# Swapping nanobody side chains against a PTS sugar transporter subunit

The target is subunit IIA of a PTS sugar transporter from Lactobacillales, part of a bacterial system that couples sugar uptake to phosphorylation.

Target sequence: MDIRDLLLKNVMIMDLKGTTKEAVIDEMVAKYHAEGIVTDADEYRNDILKRESESTTGIGEGIAMPHAKDSAVTRATVLFAKSTKGVDFNALDGQPVHLFFMIAAPEGANNEHLAALAALSSTFDQ

Starting nanobody (the binder): QVQLVESGGGLVQAGGSLRLSCAASGSVDGALYRGWYRQAPGKQRELVAAITINGRIIYADSVKGRFTLSRDNAKNTVYLQMNSLKPEDTAVYYCNVALDGNYWGQGTQVTVSS

Here is the predicted structure of the unmutated complex.
């Protein structure tokens, strides 16, 4: 699976406005909801935040990969978002996050979720 | 599901060394990172070291140069080699895998006496 097949132009945010973890998650979930990828924005938002509270998805070098499986997700999708100023995401290396890949997967779609993570990993092996 | 089993903790004098092991049962393919956190009495749990999905290893500043994270994929195990131990390294050390959710080991006590 190629990451480019998962990145839809209409699920991109090139200039995130939020300045906090919760605010940028809200913006990304709202975009998913507006595009019909997520049918219940509040439920999905809460699942993302719950997953993030267990340990960060900010893997360092300005990148985070917020994710949750949720029955409100209609199909596996990756949302790309960029923050010019950066957001404190409690990343592993202590640096602000500028590039977000929010990974949406339907409930029970473990293989698609892991495939999206693997595709993102190969993108960074440059 | 993934289960994590830690070993290798114990009591050691300052300047000494310990090696922690964390074996995973089940697949950890696609994990965002695997590694170690620690929690000292009265403090919040903090990152010690992690190897990320991109293969990069990140260390807390307080352990850089003293601790080395490695893995053995054949044994599905990560190791934390802790050298030049200090009393402030005393904590419960927890193995962690960040995958579709977070998985934690039971914790292993490391005590460094002066």
């Amino acid at each position: 699976m190629d990451i480019r097949d998962l990145l839809l132009k209409n699920v991109m945010i090139m200039d995130l406005k939020g300045t906090t973890k919760e605010a940028v998650i809200d913006e990304m979930v709202a975009k998913y909801h507006a595009e019909g990828i997520v049918t219940d924005a509040d439920e999905y938002r809460n699942d993302i935040l719950k997953r993030e509270s267990e340990s960060t998805t900010g893997i360092g070098e300005g990148i985070a990969m917020p994710h949750a499986k949720d029955s409100a997700v209609t199909r596996a999708t990756v949302l790309f978002a960029k923050s010019t100023k950066g957001v404190d995401f409690n990343a592993l290396d202590g640096q602000p996050v500028h590039l977000f890949f929010m990974i949406a997967a339907p409930e029970g779609a473990n293989n698609e979720h892991l495939a999206a993570l693997a595709a993102l990993s190969s993108t960074f092996d440059q | 599901q993934v289960q994590l089993v830690e070993s290798g903790g114990g009591l050691v004098q300052a300047g000494g060394s310990l090696r922690l092991s964390c074996a995973a049962s089940g697949s950890v393919d696609g994990a965002l990172y695997r590694g170690w956190y620690r929690q000292a009495p009265g403090k919040q749990r903090e990152l010690v070291a992690a190897i990320t999905i991109n293969g990069r290893i990140i260390y807390a500043d307080s352990v850089k140069g003293r601790f080395t994270l490695s893995r053995d994929n054949a044994k599905n195990t990560v190791y934390l080699q802790m050298n030049s131990l200090k009393p402030e390294d005393t904590a419960v050390y927890y193995c962690n895998v960040a995958l579709d959710g977070n998985y934690w080991g039971q914790g292993t006590q490391v005590t460094v006496s002066s």

The site on the target combines helix residues (Arg51, Glu54, His113, Leu114, Leu117, Ser121, Phe124), strand residues (His67, Lys69) and loop residues (Ser55, Thr56, Thr57, Ile59, Gly60, Glu61, Ile63, Met65, Leu92, Asp93). Numbering runs sequentially along each chain and follows no antibody scheme.

All structures and binding effects here are computed, and none has been tested experimentally. Every swap is made in the binder, and each round is compared with the parent sequence, the best design up to that point.

## Round 1: Asp29Gly and Tyr33Phe

Problem: In CDR1, Asp29 grazes target Leu114, while Tyr33 hydrogen-bonds to target Ser55 and the Thr56 backbone and rests against Leu92. Are Asp29Gly and Tyr33Phe tolerated without loss of predicted affinity?

Solution: No, predicted affinity falls, and the parent stays. Gly29 has no stable partner, and Phe33 keeps only target Leu92. The missing hydroxyl is a plausible cause, though the swaps are not separated.

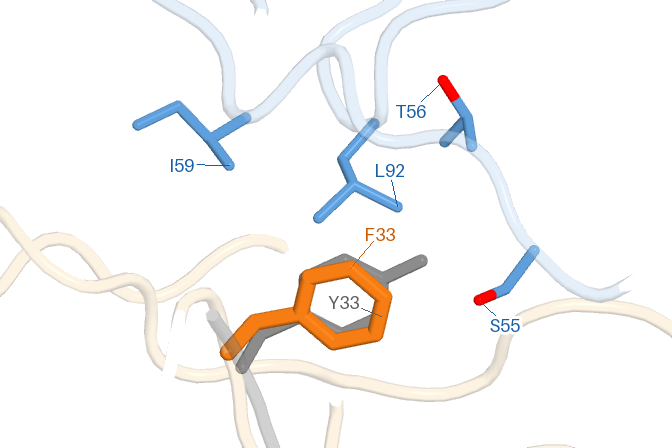
Tyr33Phe near target Ser55, Thr56, Ile59 and Leu92, with the old side chain gray, the new one orange and target residues blue. In every panel, a dashed line is a polar contact in that particular model; the text counts only contacts that most of the models share.

## Round 2: Tyr33Gln

Problem: Tyr33 offers a ring to target Leu92 and hydrogen bonds to Ser55 and Thr56. Should Tyr33Gln be considered a gain-of-binding variant in the model?

Solution: No, it is predicted to lose binding and is dropped. Gln33 touches target Leu92 but makes neither hydrogen bond. Polarity alone seems insufficient without tyrosine's reach and rigidity.

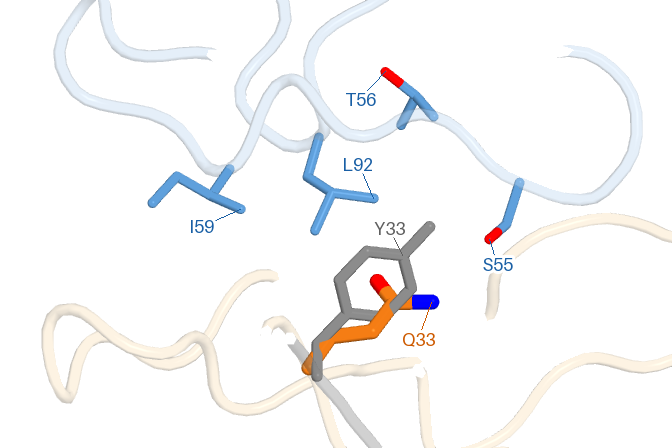
Tyr33Gln near target Ser55, Thr56, Ile59 and Leu92.

## Round 3: Asn54Leu

Problem: Asn54 in CDR2 only brushes target Ser121, Phe124 and Asp125. What happens to predicted binding in the Asn54Leu variant?

Solution: It likely goes up, and this becomes the parent sequence. Leu54 nestles against target Ile59, Glu61 and Phe124, and binder Tyr33 now meets Ile59 too. Leucine probably covers this largely nonpolar patch better than a polar amide does.

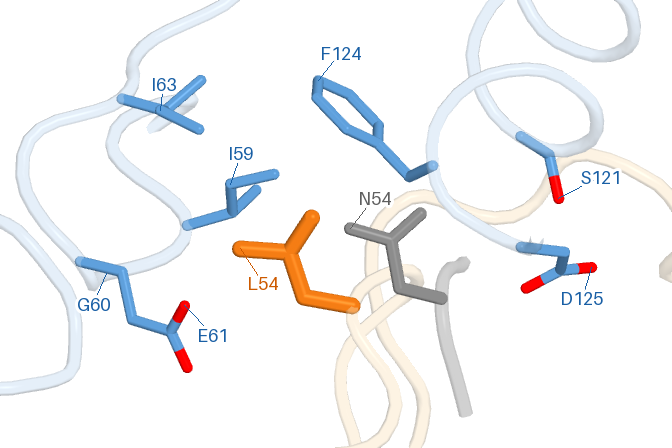
Asn54Leu near target Ile59, Gly60, Glu61, Ile63, Ser121, Phe124 and Asp125.

## Round 4: Leu99Lys and Asn102Ala

Problem: In CDR3, Leu99 contacts target Leu114 and hydrogen-bonds through its backbone to His67. Binder Asn102 hydrogen-bonds to target Ser55. Are Leu99Lys and Asn102Ala tolerated without loss of predicted affinity?

Solution: Yes, and predicted affinity even improves, so both carry forward. The target's Leu114 and Ser55 lose those contacts, but the Lys99 backbone adds a bond to target Arg51. Ala102 lies against target Glu54 and bonds to it through its backbone. The loop may sit better, though neither swap can take sole credit.

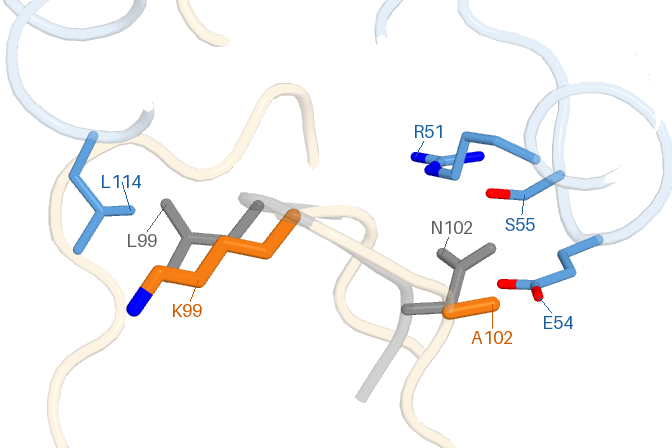
Leu99Lys and Asn102Ala near target Arg51, Glu54, Ser55 and Leu114.

## Round 5: Gly101Ser and Ala102Gly

Problem: Binder Gly101 skims target Arg51 and Glu54, while Ala102 has both side-chain and backbone contact with Glu54. Should Gly101Ser with Ala102Gly be considered a gain-of-binding variant in the model?

Solution: Yes, it is predicted to gain binding, and both swaps join the parent sequence. Ser101 remains peripheral and Gly102 keeps the backbone bond, while framework Trp104 gains a hydrogen bond to the backbone of target Glu54. Together the swaps may let the loop settle closer.

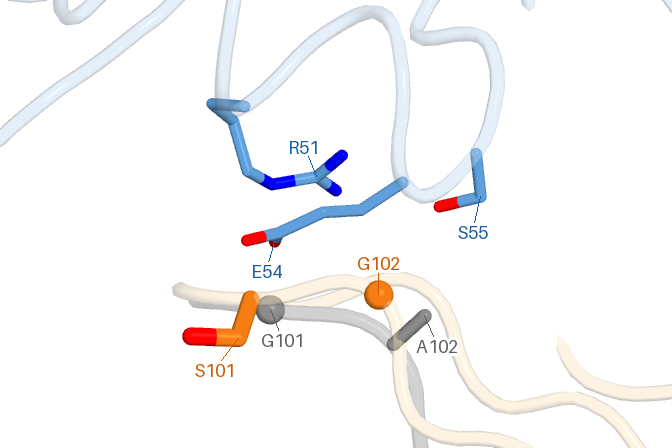
Ala102Gly and Gly101Ser near target Arg51, Glu54 and Ser55.

## Round 6: Gly30Tyr and Ala98Gln

Problem: Gly30 in CDR1 grazes target Leu117, and Ala98 in CDR3 lightly touches target Arg51, Ser55 and Thr56. What happens to predicted binding with Gly30Tyr and Ala98Gln?

Solution: It likely goes down sharply, and both are discarded. Tyr30 reaches target Ala118 and Gln98 hydrogen-bonds to Ser55, but binder Gly102 and Trp104 lose their bonds to target Glu54. Either new side chain could be shifting the fit.

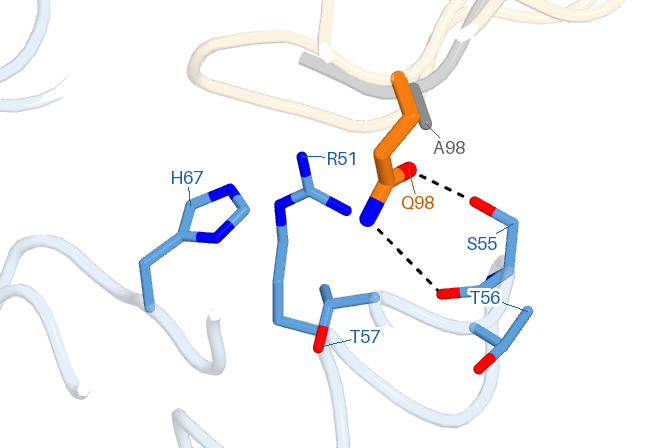
Ala98Gln near target Arg51, Ser55, Thr56, Thr57 and His67.

## Round 7: Ile57Leu and Ala98Met

Problem: Ile57 in CDR2 has no lasting target contact, and Ala98 skims target Arg51, Ser55 and Thr56. Are Ile57Leu and Ala98Met tolerated without loss of predicted affinity?

Solution: Yes, predicted affinity is about unchanged, so the parent stays. Leu57 also has no partner, while Met98 lies against target Arg51 and Ser55. Gains and losses elsewhere may cancel, but a long, flexible side chain apparently fits at binder position 98.

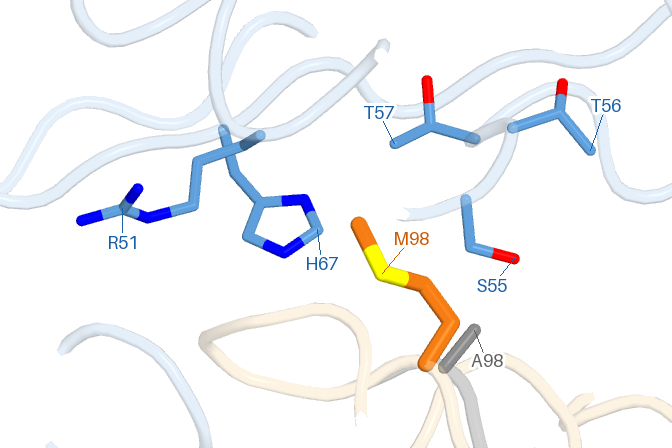
Ala98Met near target Arg51, Ser55, Thr56, Thr57 and His67.

## Round 8: Ile58Leu

Problem: Ile58 in CDR2 rests on target Leu92 and Asp93. Should Ile58Leu be considered a gain-of-binding variant in the model?

Solution: No, predicted binding is neutral, and the parent is kept. Leu58 holds target Leu92 but releases Asp93, suggesting that the hydrophobic contact matters more.

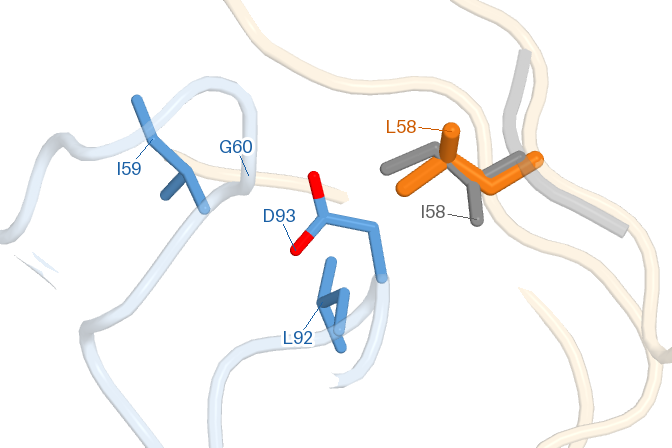
Ile58Leu near target Ile59, Gly60, Leu92 and Asp93.

## Round 9: Ala98Gly and Gly102Tyr

Problem: Binder Ala98 brushes target Arg51, Ser55 and Thr56, and the Gly102 backbone bonds to target Glu54. What happens to predicted binding with Ala98Gly and Gly102Tyr?

Solution: It likely drops steeply, and neither is kept. Gly98 only grazes target Ser55. Tyr102 presses on target Glu54 and Ser55 but loses the backbone bond, and binder Asp100 and Trp104 lose their bonds to target Arg51 and Glu54. The ring may prop the loop away, though Gly98 could contribute.

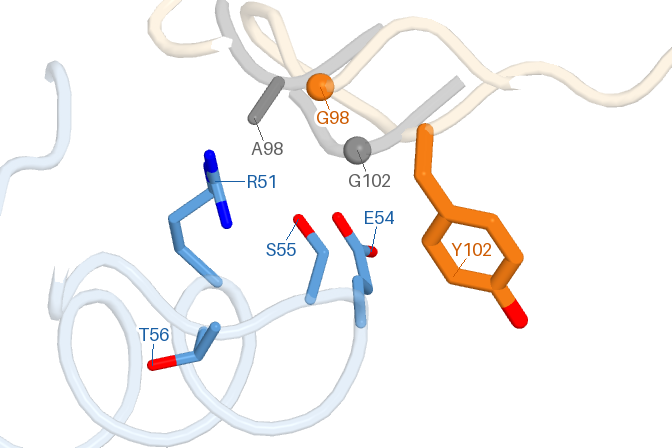
Gly102Tyr and Ala98Gly near target Arg51, Glu54, Ser55 and Thr56.

## Round 10: Ile57Leu and Lys99Leu

Problem: Binder Ile57 lacks a steady partner, while the Lys99 backbone bonds to target Arg51 and His67. Are Ile57Leu and Lys99Leu tolerated without loss of predicted affinity?

Solution: Yes, with predicted affinity much the same, so the parent remains. Leu57 adds no contact, and Leu99 keeps both bonds and touches target Leu114. Those backbone bonds evidently do not require lysine.

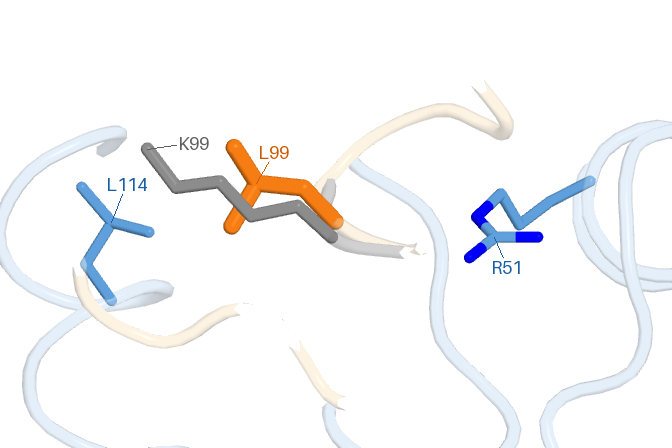
Lys99Leu near target Arg51 and Leu114.

## Round 11: Asp29Gln

Problem: Binder Asp29 makes only glancing contact with target Leu114. Should Asp29Gln be considered a gain-of-binding variant in the model?

Solution: No, predicted binding is neutral, and the swap is set aside. Gln29 finds no stable partner. This position seems to contribute little, which points toward Tyr33Phe as the problem in round 1.

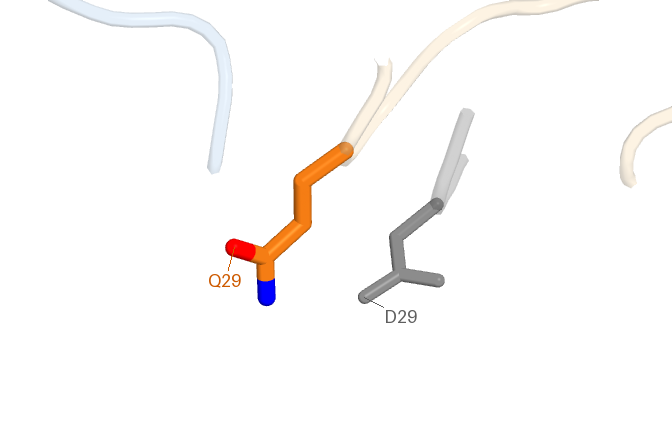
Asp29Gln, with no target residue close enough to be drawn.

## Round 12: Ala98Gly and Ser101Gly

Problem: Binder Ala98 lightly touches target Arg51, Ser55 and Thr56, and Ser101 skims target Arg51 and Glu54. What happens to predicted binding with Ala98Gly and Ser101Gly?

Solution: It likely goes down, and the parent stays. Both glycines make only faint contact, and packing shifts elsewhere, with binder Leu32 leaving target Met65 and binder Tyr33 leaving target Ile59. Extra glycines may make CDR3 too flexible, but the contacts do not establish this.

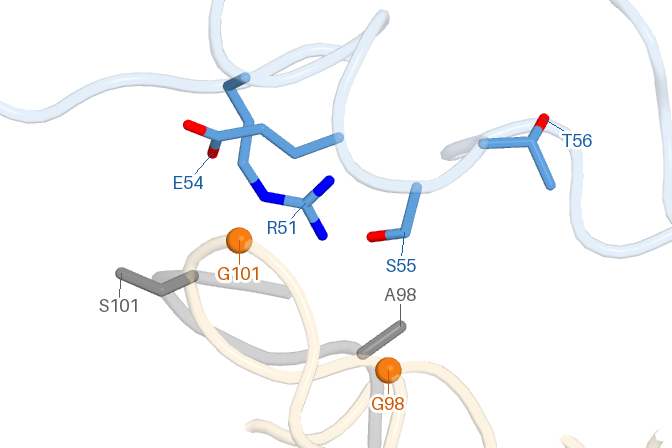
Ser101Gly and Ala98Gly near target Arg51, Glu54, Ser55 and Thr56.

## Round 13: Asp100Leu and Ser101Arg

Problem: The backbone of binder Asp100 bonds to target Arg51, and Ser101 brushes target Arg51 and Glu54. Are Asp100Leu and Ser101Arg tolerated without loss of predicted affinity?

Solution: Yes, predicted affinity holds roughly level, and the parent is retained. Leu100 keeps its bond, adds one to target His67 and contacts Lys69 and His113. Arg101 forms a salt bridge with target Glu54 but approaches the like-charged Lys50, which may offset the gains.

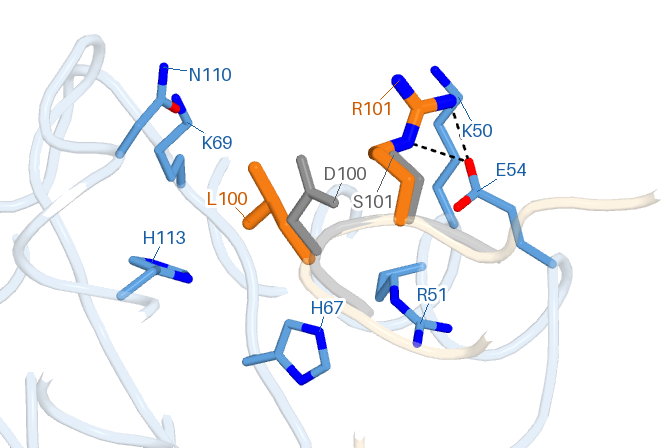
Asp100Leu and Ser101Arg near target Lys50, Arg51, Glu54, His67, Lys69, Asn110 and His113.

## Round 14: Ile58Met and Lys99Leu

Problem: Binder Ile58 lies against target Leu92 and Asp93, and the Lys99 backbone bonds to target Arg51 and His67. Should Ile58Met with Lys99Leu be considered a gain-of-binding variant in the model?

Solution: No, predicted binding is neutral, and neither is adopted. All these contacts survive, and Leu99 adds target Leu114. Leucine again matches lysine, hinting that Asn102Ala mattered more in round 4.

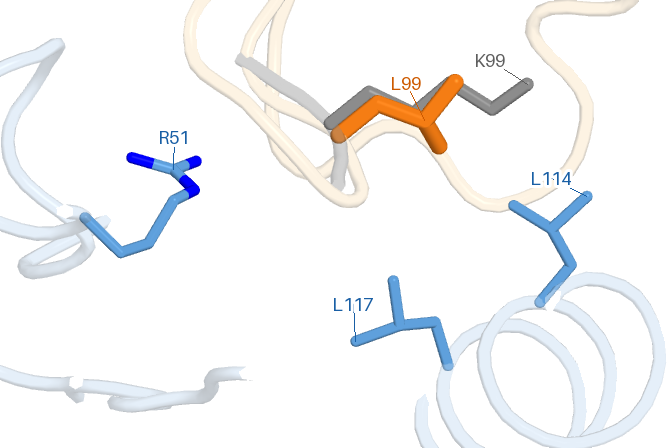
Lys99Leu near target Arg51, Leu114 and Leu117.

## Round 15: Tyr33Asn

Problem: Binder Tyr33 now bonds to the backbone of target Thr56 and sits against Thr56, Ile59 and Leu92. What happens to predicted binding in the Tyr33Asn variant?

Solution: It likely goes down, so tyrosine stays. Asn33 retains only target Leu92 and is probably too short to span the other partners.

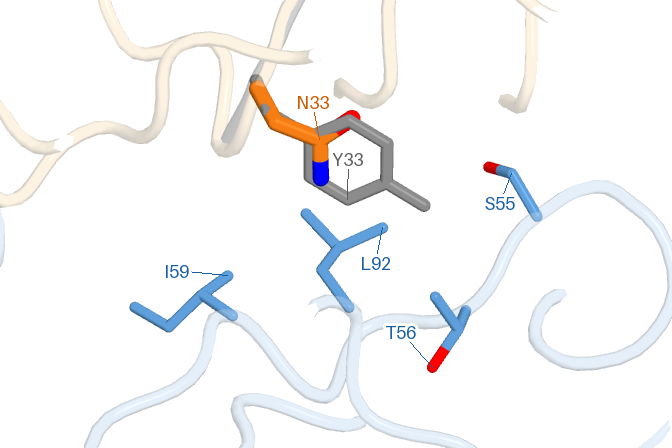
Tyr33Asn near target Ser55, Thr56, Ile59 and Leu92.

## Round 16: Ser101Arg and Gly102Ala

Problem: Binder Ser101 grazes target Arg51 and Glu54, and the Gly102 backbone bonds to Glu54. Are Ser101Arg and Gly102Ala tolerated without loss of predicted affinity?

Solution: Yes, predicted affinity is about unchanged, and the parent stands. Arg101 forms no salt bridge this time, while Ala102 keeps the backbone bond and leans on target Glu54. Binder Trp104 loses its hydrogen bond, so that bond appears dispensable.

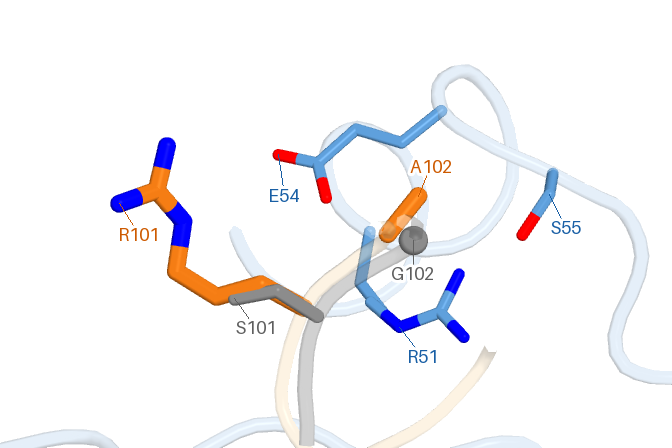
Gly102Ala and Ser101Arg near target Arg51, Glu54 and Ser55.

## Round 17: Tyr33Phe and Asp100Asn

Problem: Binder Tyr33 bonds to the backbone of target Thr56 and contacts Thr56, Ile59 and Leu92. The Asp100 backbone bonds to target Arg51. Should Tyr33Phe with Asp100Asn be considered a gain-of-binding variant in the model?

Solution: No, it is predicted to lose binding and is dropped. Asn100 keeps its bond, whereas Phe33 loses the hydrogen bond and target Ile59. The absent hydroxyl is again the likelier cause, though it is not isolated.

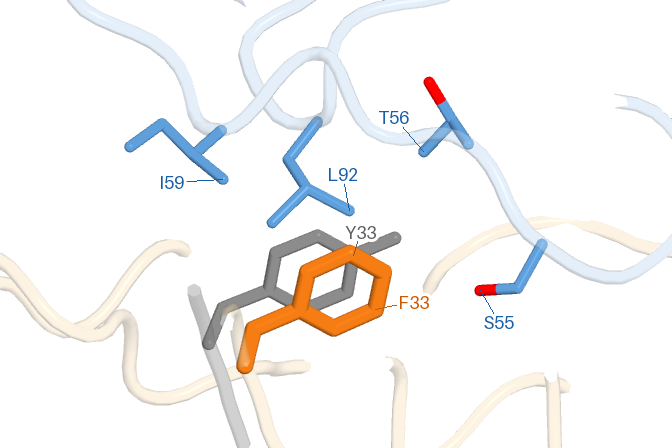
Tyr33Phe near target Ser55, Thr56, Ile59 and Leu92.

## Round 18: Ala50Arg

Problem: Ala50 in CDR2 just brushes target Leu92. What happens to predicted binding in the Ala50Arg variant?

Solution: It likely falls sharply, so alanine stays. Arg50 contacts target Leu92, but framework Leu47 loses that same partner and binder Ile58 loses target Asp93. A long, charged side chain probably crowds this hydrophobic cluster.

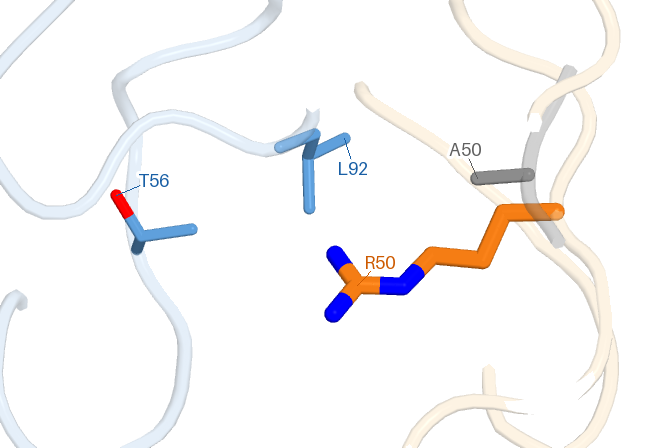
Ala50Arg near target Thr56 and Leu92.

## Round 19: Ala98Glu and Gly102Ser

Problem: Binder Ala98 skims target Arg51, Ser55 and Thr56, and the Gly102 backbone bonds to target Glu54. Are Ala98Glu and Gly102Ser tolerated without loss of predicted affinity?

Solution: No, predicted affinity falls steeply, and both are discarded. Glu98 forms a salt bridge with target Arg51, and both new residues hydrogen-bond to target Ser55, but binder positions 102 and 104 lose their bonds to target Glu54. Burying polar groups here may cost more than their new bonds repay.

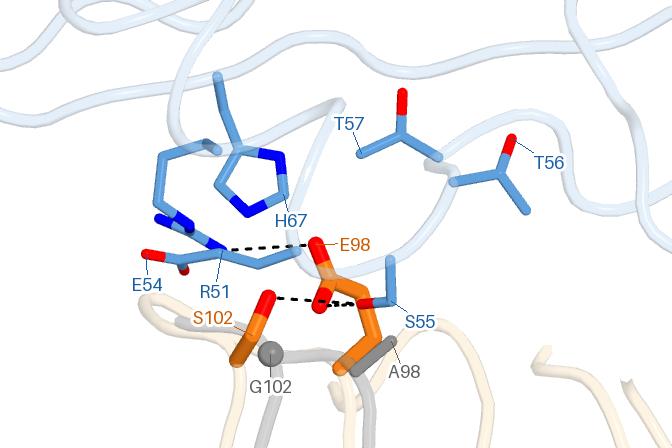
Ala98Glu and Gly102Ser near target Arg51, Glu54, Ser55, Thr56, Thr57 and His67.

## The resulting design

The best design is the parent sequence from round 5, carrying Asn54Leu, Leu99Lys, Gly101Ser and Asn102Gly. It is predicted to bind far better than the starting nanobody, and its modeled interface is confident.

Final sequence: QVQLVESGGGLVQAGGSLRLSCAASGSVDGALYRGWYRQAPGKQRELVAAITILGRIIYADSVKGRFTLSRDNAKNTVYLQMNSLKPEDTAVYYCNVAKDSGYWGQGTQVTVSS

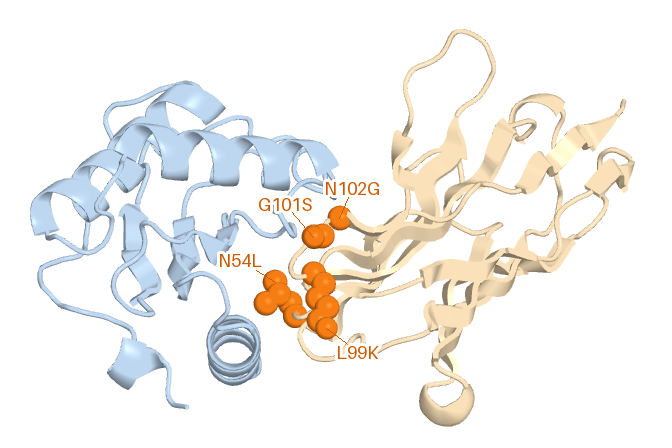
The whole final complex, with the target pale blue, the binder pale orange and side chains that differ from the start as orange spheres.

## What this target wants from a binder

The predictions favor nonpolar cover for the target's hydrophobic patches. Binder Leu54 covers target Ile59 and Phe124, binder Leu32 meets target Thr57, Ile59 and Met65, and binder Leu47 and Ile58 gather around target Leu92. Leucine or methionine also serves at binder position 58. Binder Ile53 against target Ser121 and the salt bridge from binder Arg56 to target Glu61 add to the interface, though neither position is varied.

At binder position 33, the predictions favor tyrosine, whose ring and hydroxyl together suit target Thr56, Ile59 and Leu92. Every variant replacing it fares worse.

CDR3 works mainly through backbone hydrogen bonds to target Arg51, Glu54 and His67. The predictions favor glycine or alanine at binder position 102 and alanine at 98, where methionine is tolerated. Binder positions 99 to 101 accept varied side chains, and 29 and 57 seem to matter little.

The models argue against arginine at binder position 50 and, less certainly because the swaps come in pairs, against glycine, glutamine or glutamate at 98 and tyrosine or serine at 102. They do not favor adding a side-chain hydrogen bond or salt bridge at the expense of CDR3's backbone fit.